The target is a BLUF domain-containing protein from Stenotrophomonas; BLUF domains are flavin-binding modules that sense blue light. The chain modelled here may be one domain of a longer protein.

Target sequence: MSLEAVVYTSRVSKRIDPQDLQALVSDAEAFNRAADVSGVLLFDGGRFLQYLEGPGEGVAQAYGRVRQASLHTGIAEIAKGVTGKRLFRHWPLKKFDVDSIVLGSIARADWSGFVQGNRRPGAVDHLLDAVNGRFNHA

The binder is a nanobody, a single antibody domain that reaches its target mainly through three loops, CDR1, CDR2 and CDR3. The first parent is this starting design.

Starting binder sequence: EVQLVESGGGQVETGGSLRLSCQASGSISKIKEYAWFRQRPGKEREFVATIMVSGGGTTYGSSVKGRFTISRDNAKSTVYLQMNSLKPEDTAVYYCYALEHGKVSWGQGTQVTVSS

Predicted starting complex, target first:
């Protein structure tokens, strides 16, 4: 079965109560688990960036729920399409706090090769670096 | 605890209709949404339909839109799935789903079999 993915950014529509954000994330995680969707949510205090992947019906419903959520506005789809494999199969949704420079660099990276399952160094690598942990000096 | 019990499954011919019911009981006052999912033979579970408790908004999977209708009787704490124009591809175990504050409750499922 082919997998689909979508990446988008958005802006916080008003100051978020941390408990309300956590509840929305928990509800989204529960739905994504049921719909066989996996992904990550980056938050920099003012913006979100989300990557979702899974069966086409599940991704479409998960993304539709995002578009209806009142906590954010200005949803801008960066990339959408068929992908070759999951990046985050163990996380129905995992939230990461990042700084605005990191979120901006991921949003502006080259997503052009992503849709066809052809990975190049670029947006996907930036996303993976941000979620797999900090770069530490050795 | 929330308990969900499905009923109304069975065997029906192509083009026929069935109505599934899901009776909710227990601590149901905080449930935000109900849904139906299904698992076809040899396939992963897939979304079928959802209904929001507040406002009654509904959405449907693309393969069932126009043929299936989800509805709710609040007084009876029951969610329905009306399935019309059934096809062999609709053969599956159908599961009721309820969501409250990040917690999901599932029913045990009811078998629907659509014969040619």
């Amino acid at each position: 079965m082919s997998l689909e993915a979508v990446v988008y950014t958005s802006r916080v529509s008003k100051r978020i109560d941390p408990q309300d954000l956590q509840a929305l994330v928990s509800d989204a995680e529960a739905f994504n688990r049921a719909a066989d969707v996996s992904g990550v949510l980056l938050f920099d205090g003012g913006r979100f960036l989300q990557y979702l992947e899974g069966p086409g019906e599940g991704v479409a419903q998960a993304y539709g729920r995002v578009r209806q959520a009142s906590l954010h506005t200005g949803i801008a789809e960066i990339a959408k399409g068929v992908t070759g494999k999951r990046l985050f199969r163990h996380w129905p949704l995992k939230k990461f706090d990042v700084d605005s420079i990191v979120l901006g660099s991921i949003a502006r990276a080259d997503w052009s090769g992503f849709v066809q399952g052809n990975r190049r160094p670029g947006a996907v690598d930036h996303l993976l670096d941000a979620v797999n942990g900090r770069f530490n000096h050795a | 605890e929330v308990q969900l019990v499905e009923s109304g499954g069975g065997q029906v011919e192509t083009g026929g209709s069935l109505r599934l019911s899901c009776q909710a009981s227990g601590s149901i006052s905080k449930i935000k949404e109900y849904a139906w999912f299904r698992q076809r033979p040899g396939k992963e579970r897939e979304f079928v339909a959802t209904i929001m408790v507040s406002g009654g908004g509904t959405t449907y999977g693309s393969s069932v839109k126009g043929r299936f209708t989800i509805s709710r009787d609040n007084a009876k704490s029951t969610v329905y799935l009306q399935m019309n124009s059934l096809k062999p591809e609709d053969t599956a175990v159908y599961y009721c789903y309820a969501l409250e504050h990040g917690k999901v409750s599932w029913g045990q499922g009811t078998q629907v079999t659509v014969s040619s």

Residues in both proteins are numbered sequentially along the chains shown, not by an antibody scheme. The structures and the binding outcomes described here are all computed; none comes from a laboratory measurement.

The site lies on helices of the target. Ala30, Phe31, Ala34 and Ala35 give it a nonpolar patch, while Asp27, Glu57, Gln61, Arg65 and Gln68 supply charged and polar groups around it. In the starting model, binder Lys32 and Glu33 in CDR1 form salt bridges with target Asp27 and Arg65. Thr59 in CDR2 hydrogen-bonds to Gln61. In CDR3, Tyr97 rests against Ala34, Leu99 against Asp27 and Val104 against Ala30, and the backbone of Gly102 hydrogen-bonds to Asp27. The framework contributes too: Phe37, Phe47 and Trp106 cover nonpolar surface, Arg45 hydrogen-bonds to the backbone of Ala34, and Ser62 hydrogen-bonds to Glu57.

**Tyr97 to Asn and Leu99 to Phe**

This candidate carries two CDR3 changes, Tyr97 to Asn and Leu99 to Phe, and is expected to be a much weaker binder than the parent, which stays in place. In the parent, Tyr97 lies against target Ala34 and Leu99 against Asp27. The model gives the variant no reliable placement, so its new contacts cannot be read. Asn is smaller and more polar than Tyr, which probably suits the nonpolar Ala34 poorly, but the two changes cannot be separated.

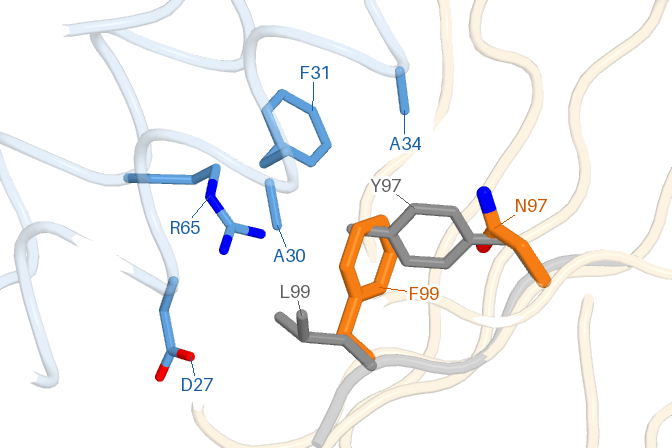
Tyr97 to Asn and Leu99 to Phe, laid onto the parent's pose near target Asp27, Ala30, Phe31, Ala34 and Arg65, with old side chains in gray, new ones in orange and the target in blue. Here and below, any dashes link polar atoms that lie close in one sampled model; the description keeps to bonds found in a majority of the models.

**Met52 to Phe**

The single change here is Met52 to Phe in CDR2. It is predicted to be helpful, and the candidate becomes the new parent. Met52 has no lasting contact with the target, whereas Phe52 just reaches Arg65 and Gln68. The gain plausibly comes from the broad aromatic ring, which can lie against the long side chains of such residues.

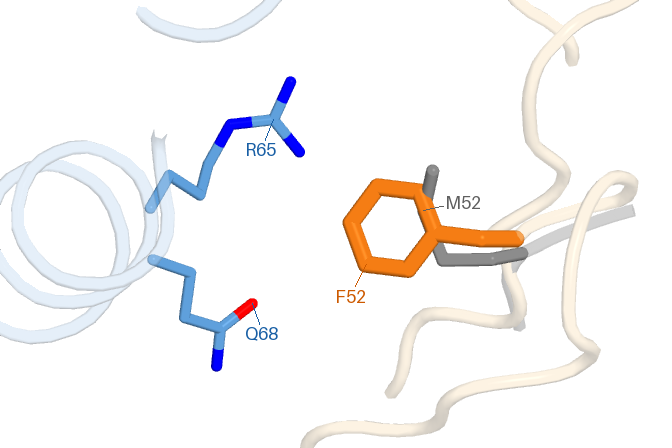
Met52 to Phe, shown with target Arg65 and Gln68.

**Gly102 to Ser and Val104 to Ala**

Two more CDR3 positions change together, Gly102 to Ser and Val104 to Ala. The pair is computed to be strongly unfavorable, and the parent is kept. There, the backbone of Gly102 hydrogen-bonds to target Asp27 and Val104 sits against Ala30; the variant has no pose that can be trusted. Ala offers less nonpolar surface than Val, a likely cost beside Ala30, though the Ser could be equally to blame.

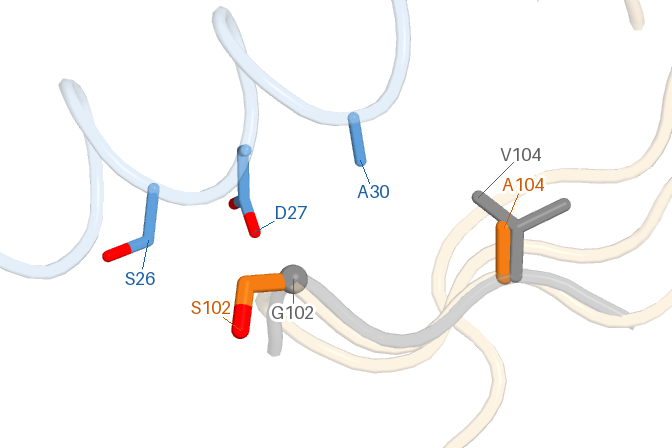
Gly102 to Ser and Val104 to Ala, shown with target Ser26, Asp27 and Ala30.

**His101 to Pro**

With His101 to Pro in CDR3, the candidate is a poorer predicted binder, and the parent is retained. Both His101 and Pro101 make only slight contact with target Asp27, and the backbone of binder Ser63 even gains a hydrogen bond to Glu57. The contacts therefore do not account for the loss. One possibility is that the rigid ring of Pro restricts the shape of the loop.

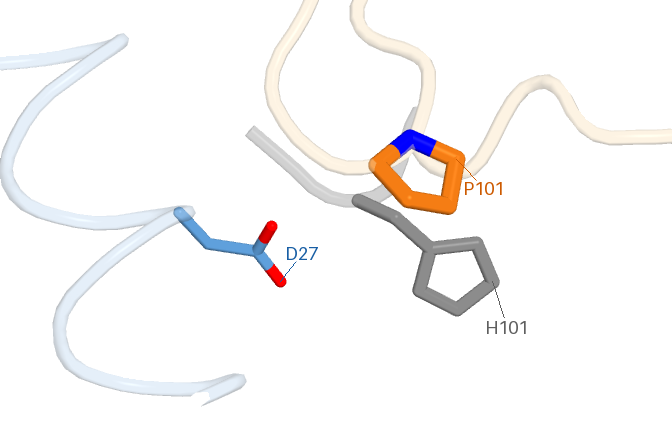
His101 to Pro, shown with target Asp27.

**Phe52 to Ala, Thr59 to Ile, Leu99 to Phe and Gly102 to Leu**

Four changes arrive at once: Phe52 to Ala and Thr59 to Ile in CDR2, with Leu99 to Phe and Gly102 to Leu in CDR3. Together they are expected to reduce affinity severely, so the parent does not change. Its contacts at these positions involve Arg65 and Gln68, Gln61, and Asp27, and none can be traced in the variant, whose placement is uncertain. Ile cannot replace the side-chain hydrogen bond from Thr59 to Gln61, which may be part of the cost, but no single change can be held responsible.

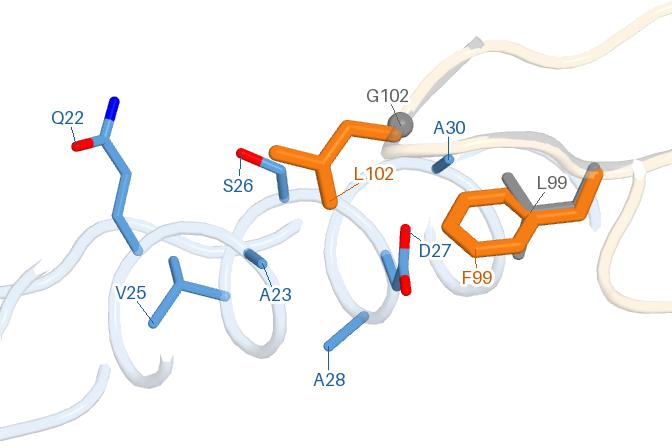
Leu99 to Phe and Gly102 to Leu, laid onto the parent's pose near target Gln22, Ala23, Val25, Ser26, Asp27, Ala28 and Ala30.

**Glu100 to Lys and Lys103 to Glu**

Here two CDR3 charges trade places, through Glu100 to Lys and Lys103 to Glu. The candidate is a better predicted binder and becomes the parent. Neither position has a steady target contact before or after, and the net charge is the same. The contacts leave the gain unexplained, and the two changes are not tested apart.

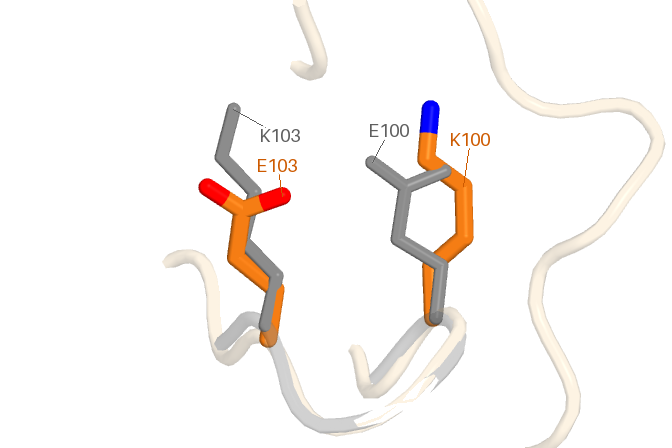
Glu100 to Lys and Lys103 to Glu, with no target residue close enough to be drawn.

**Lys30 to Gly**

Lys30 to Gly, in CDR1, is predicted to be harmless: the candidate comes out level with the parent, which remains in use. Neither Lys30 nor Gly30 holds a steady contact with the target. Losing a long charged side chain probably matters little where it has no partner.

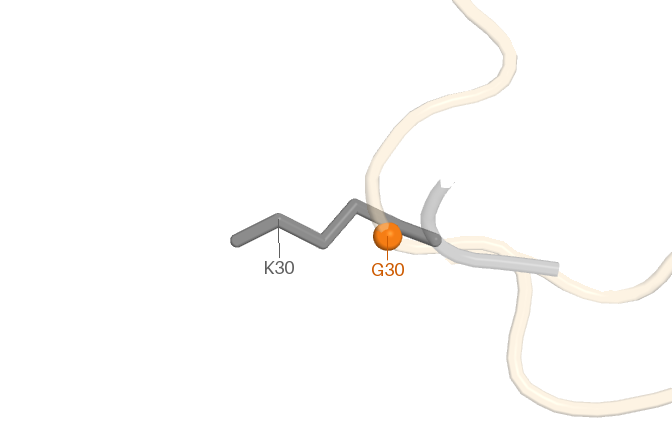
Lys30 to Gly, with no target residue close enough to be drawn.

**His101 to Val and Val104 to Phe**

This candidate combines His101 to Val with Val104 to Phe, both in CDR3. A large drop in affinity is expected, and the parent stands. Val104 fits against target Ala30 and His101 lightly meets Asp27, but the variant's own contacts cannot be established. Phe is much larger than Val and may not fit in the same space; even so, the effect of the His101 change remains mixed in.

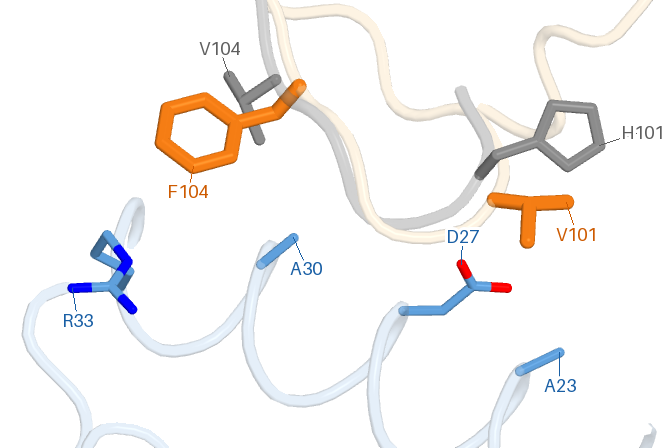
His101 to Val and Val104 to Phe, shown with target Ala23, Asp27, Ala30 and Arg33.

**Glu33 to Ile, Phe52 to Leu, Tyr97 to Met and Leu99 to Gly**

All three loops are altered, by Glu33 to Ile in CDR1, Phe52 to Leu in CDR2, and Tyr97 to Met and Leu99 to Gly in CDR3. The set is predicted to be very harmful, and the parent is not replaced. In the parent, Glu33 pairs with target Arg65, Phe52 now lies against that same Arg65, Tyr97 covers Ala34 and Leu99 meets Asp27. No dependable pose exists for the variant. Uncharged Ile cannot form the salt bridge, a probable contributor among four possible ones.

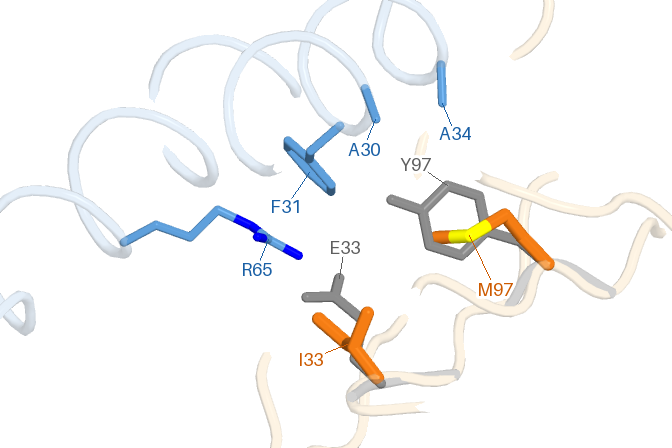
Glu33 to Ile and Tyr97 to Met, laid onto the parent's pose near target Ala30, Phe31, Ala34 and Arg65.

**Gly102 to Asn**

Gly102 to Asn is tried alone in CDR3. It is computed to be highly unfavorable, and the parent carries on. The backbone of Gly102 hydrogen-bonds to target Asp27, and the model cannot place the Asn variant with confidence. Since Gly has no side chain, the likely problem is added bulk where the loop runs close to the target.

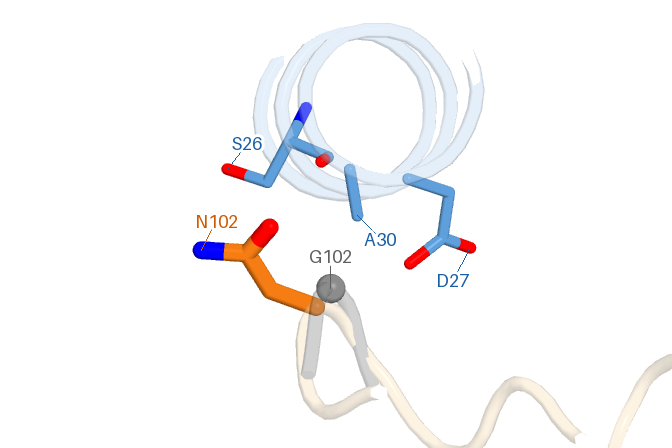
Gly102 to Asn, shown with target Ser26, Asp27 and Ala30.

**Ile31 to Val, Glu33 to Asp, Gly55 to Asn and His101 to Asp**

Another set of four combines Ile31 to Val and Glu33 to Asp in CDR1, Gly55 to Asn in CDR2 and His101 to Asp in CDR3. It is expected to be a stronger binder, and all four changes pass into the new parent. Asp33 keeps the salt bridge with target Arg65, as its retained negative charge allows. Positions 31 and 55 have no steady contact before or after, and residue 101 still only grazes Asp27. The contacts are nearly unchanged, so the source of the gain is unclear.

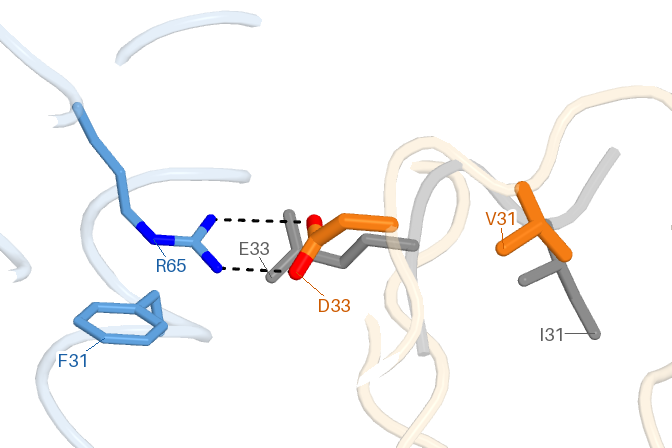
Ile31 to Val and Glu33 to Asp, shown with target Phe31 and Arg65.

**Asp33 to Glu, Thr59 to Arg, Tyr97 to Glu and Val104 to Ile**

This candidate returns Asp33 to Glu and adds Thr59 to Arg, Tyr97 to Glu and Val104 to Ile. It is a far poorer predicted binder, leaving the parent unchanged. The parent's contacts here are with target Arg65, Gln61, Ala34 and Ala30, while the variant has no trustworthy pose. Glu97 would set a charge against nonpolar Ala34, a plausible penalty, but the other changes may share in the loss.

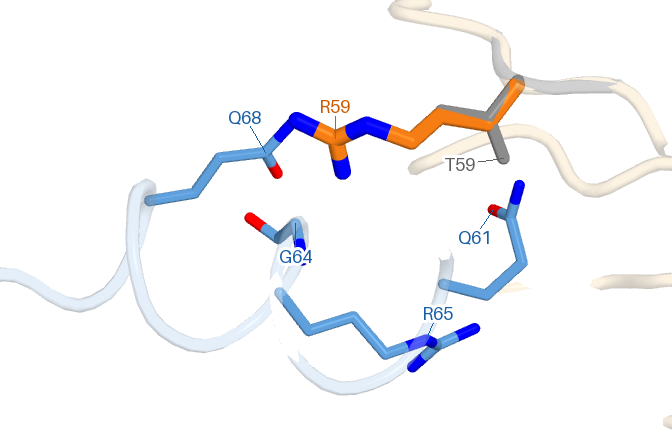
Thr59 to Arg, laid onto the parent's pose near target Gln61, Gly64, Arg65 and Gln68.

**Phe52 to Thr**

In CDR2, Phe52 to Thr is the only change. Affinity is expected to fall sharply, and the parent keeps Phe52. That ring lies against target Arg65, whereas Thr52 has no steady contact at all. Thr is probably too small to cover the same surface.

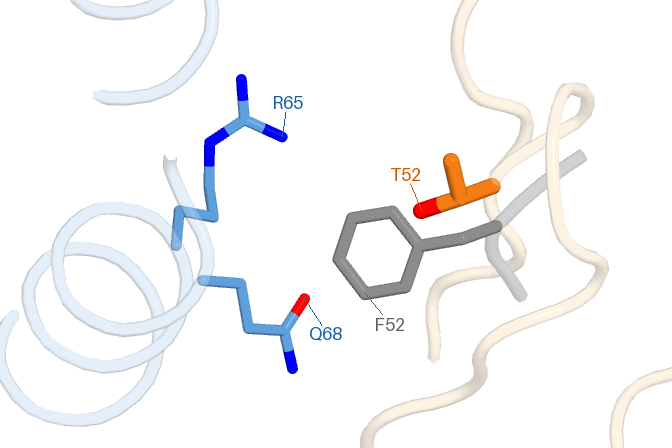
Phe52 to Thr, shown with target Arg65 and Gln68.

**Asp33 to Pro and Tyr97 to Leu**

Asp33 to Pro in CDR1 joins Tyr97 to Leu in CDR3. The two are predicted to be very harmful together, and the parent remains. Asp33 forms a salt bridge with target Arg65 and Tyr97 covers Ala34; neither contact can be followed into the variant, which lacks a clear pose. Pro carries no charge to pair with Arg65, a likely part of the loss, though the share due to Leu97 is unknown.

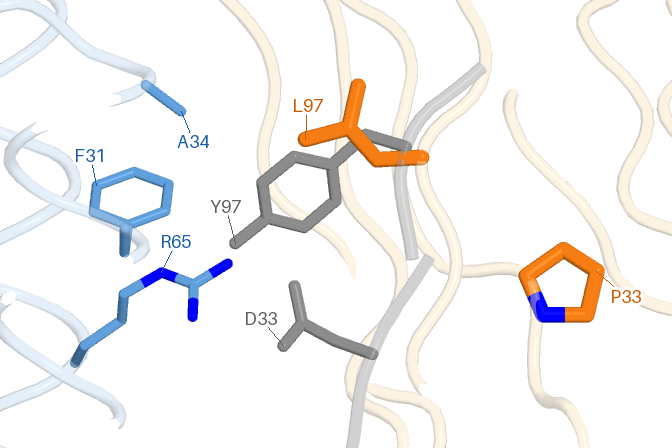
Asp33 to Pro and Tyr97 to Leu, laid onto the parent's pose near target Phe31, Ala34 and Arg65.

**Lys32 to Tyr**

Lys32 to Tyr, a lone change in CDR1, yields a much weaker predicted binder, and the parent is kept. Lys32 forms a salt bridge with target Asp27. Tyr32 lies against Arg65 instead, leaving Asp27 without its charged partner. The new aromatic contact apparently does not make up for the lost salt bridge.

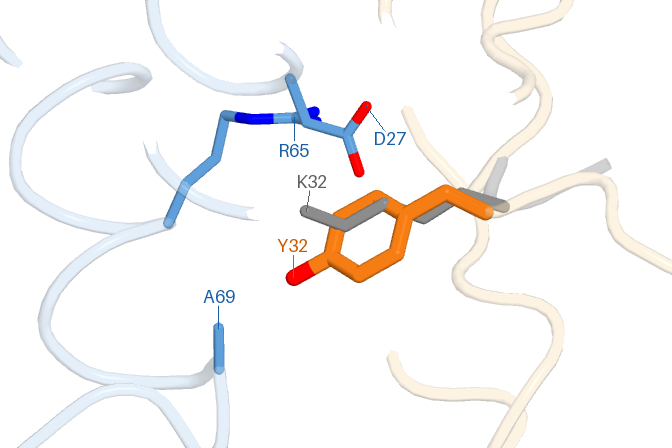
Lys32 to Tyr, shown with target Asp27, Arg65 and Ala69.

**Asp33 to Thr, Tyr97 to Val, Leu99 to Met and Val104 to Ile**

Asp33 to Thr is combined with three CDR3 changes, Tyr97 to Val, Leu99 to Met and Val104 to Ile. The result is computed to be very unfavorable, so the parent holds. In it, these positions meet target Arg65, Ala34, Asp27 and Ala30 in turn, but the variant's placement is too uncertain to compare. Thr is neutral and cannot keep the salt bridge with Arg65, which may explain some of the loss but cannot be isolated.

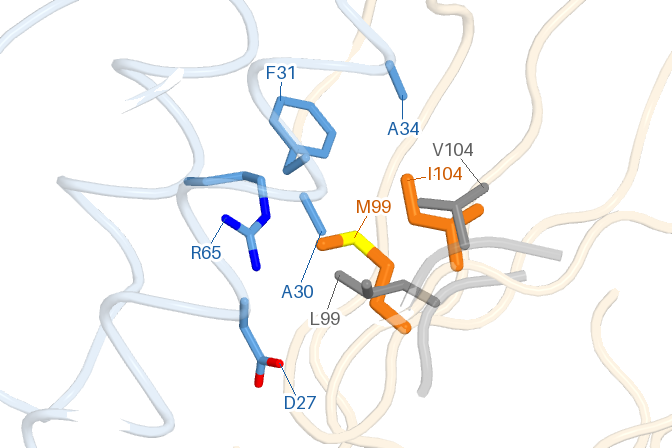
Leu99 to Met and Val104 to Ile, shown with target Asp27, Ala30, Phe31, Ala34 and Arg65.

**Leu99 to Tyr and Asp101 to Asn**

Two CDR3 changes, Leu99 to Tyr and Asp101 to Asn, make up this candidate. It is expected to bind far more weakly, and the parent is again retained. Leu99 sits against target Asp27, which Asp101 only brushes, and the variant has no settled pose. Tyr is bulkier than Leu and may crowd this spot, though the loss of charge at 101 could also contribute.

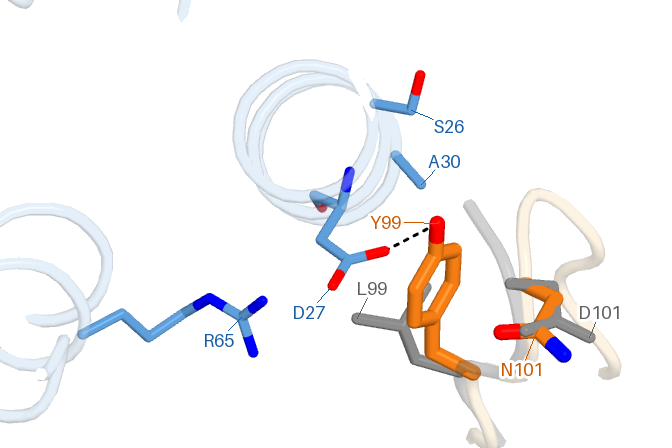
Leu99 to Tyr and Asp101 to Asn, shown with target Ser26, Asp27, Ala30 and Arg65.

**The best design and what the site wants**

The best design overall is the parent formed by Ile31 to Val, Glu33 to Asp, Gly55 to Asn and His101 to Asp, added to the earlier Met52 to Phe, Glu100 to Lys and Lys103 to Glu. It is predicted to be a much stronger binder than the starting design.

Final binder sequence: EVQLVESGGGQVETGGSLRLSCQASGSISKVKDYAWFRQRPGKEREFVATIFVSNGGTTYGSSVKGRFTISRDNAKSTVYLQMNSLKPEDTAVYYCYALKDGEVSWGQGTQVTVSS

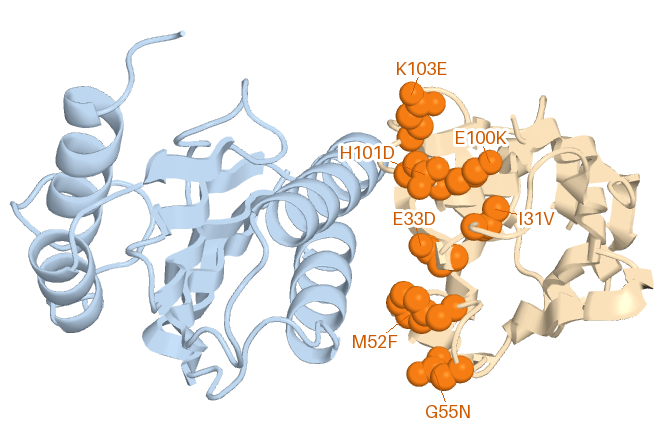
The whole final complex, with the target in pale blue, the binder in pale orange and the side chains that differ from the start as orange spheres.

The predictions favor a binder that matches the target's charges on either side of its nonpolar patch. Position 32 wants a positive side chain for target Asp27: replacing Lys with Tyr is costly even on its own. Position 33 seems to want a negative one for Arg65. Both Glu and Asp form that salt bridge, while Ile, Pro and Thr appear only in losing combinations. Position 52 favors a large aromatic side chain over Arg65, since Phe improves on Met and Thr alone loses heavily.

In CDR3, Gly102 is best left alone. Asn fails there by itself, and Ser and Leu fail in company, which suggests there is little room for a side chain. Tyr97, Leu99 and Val104 meet Ala34, Asp27 and Ala30, and every candidate that alters any of them does much worse. None is changed alone, however, so keeping them is prudent rather than proven. The same doubt covers Thr59, which hydrogen-bonds to Gln61. At position 101, Pro is unfavorable by itself, while Asp is known only as part of a favorable set.

Away from direct contact, Lys30 can become Gly at no predicted cost, and the charge exchange at 100 and 103 helps for reasons the contacts do not show. The framework contacts from Phe37, Arg45, Phe47, Ser62 and Trp106 persist in the final model but are never varied, so their importance remains untested.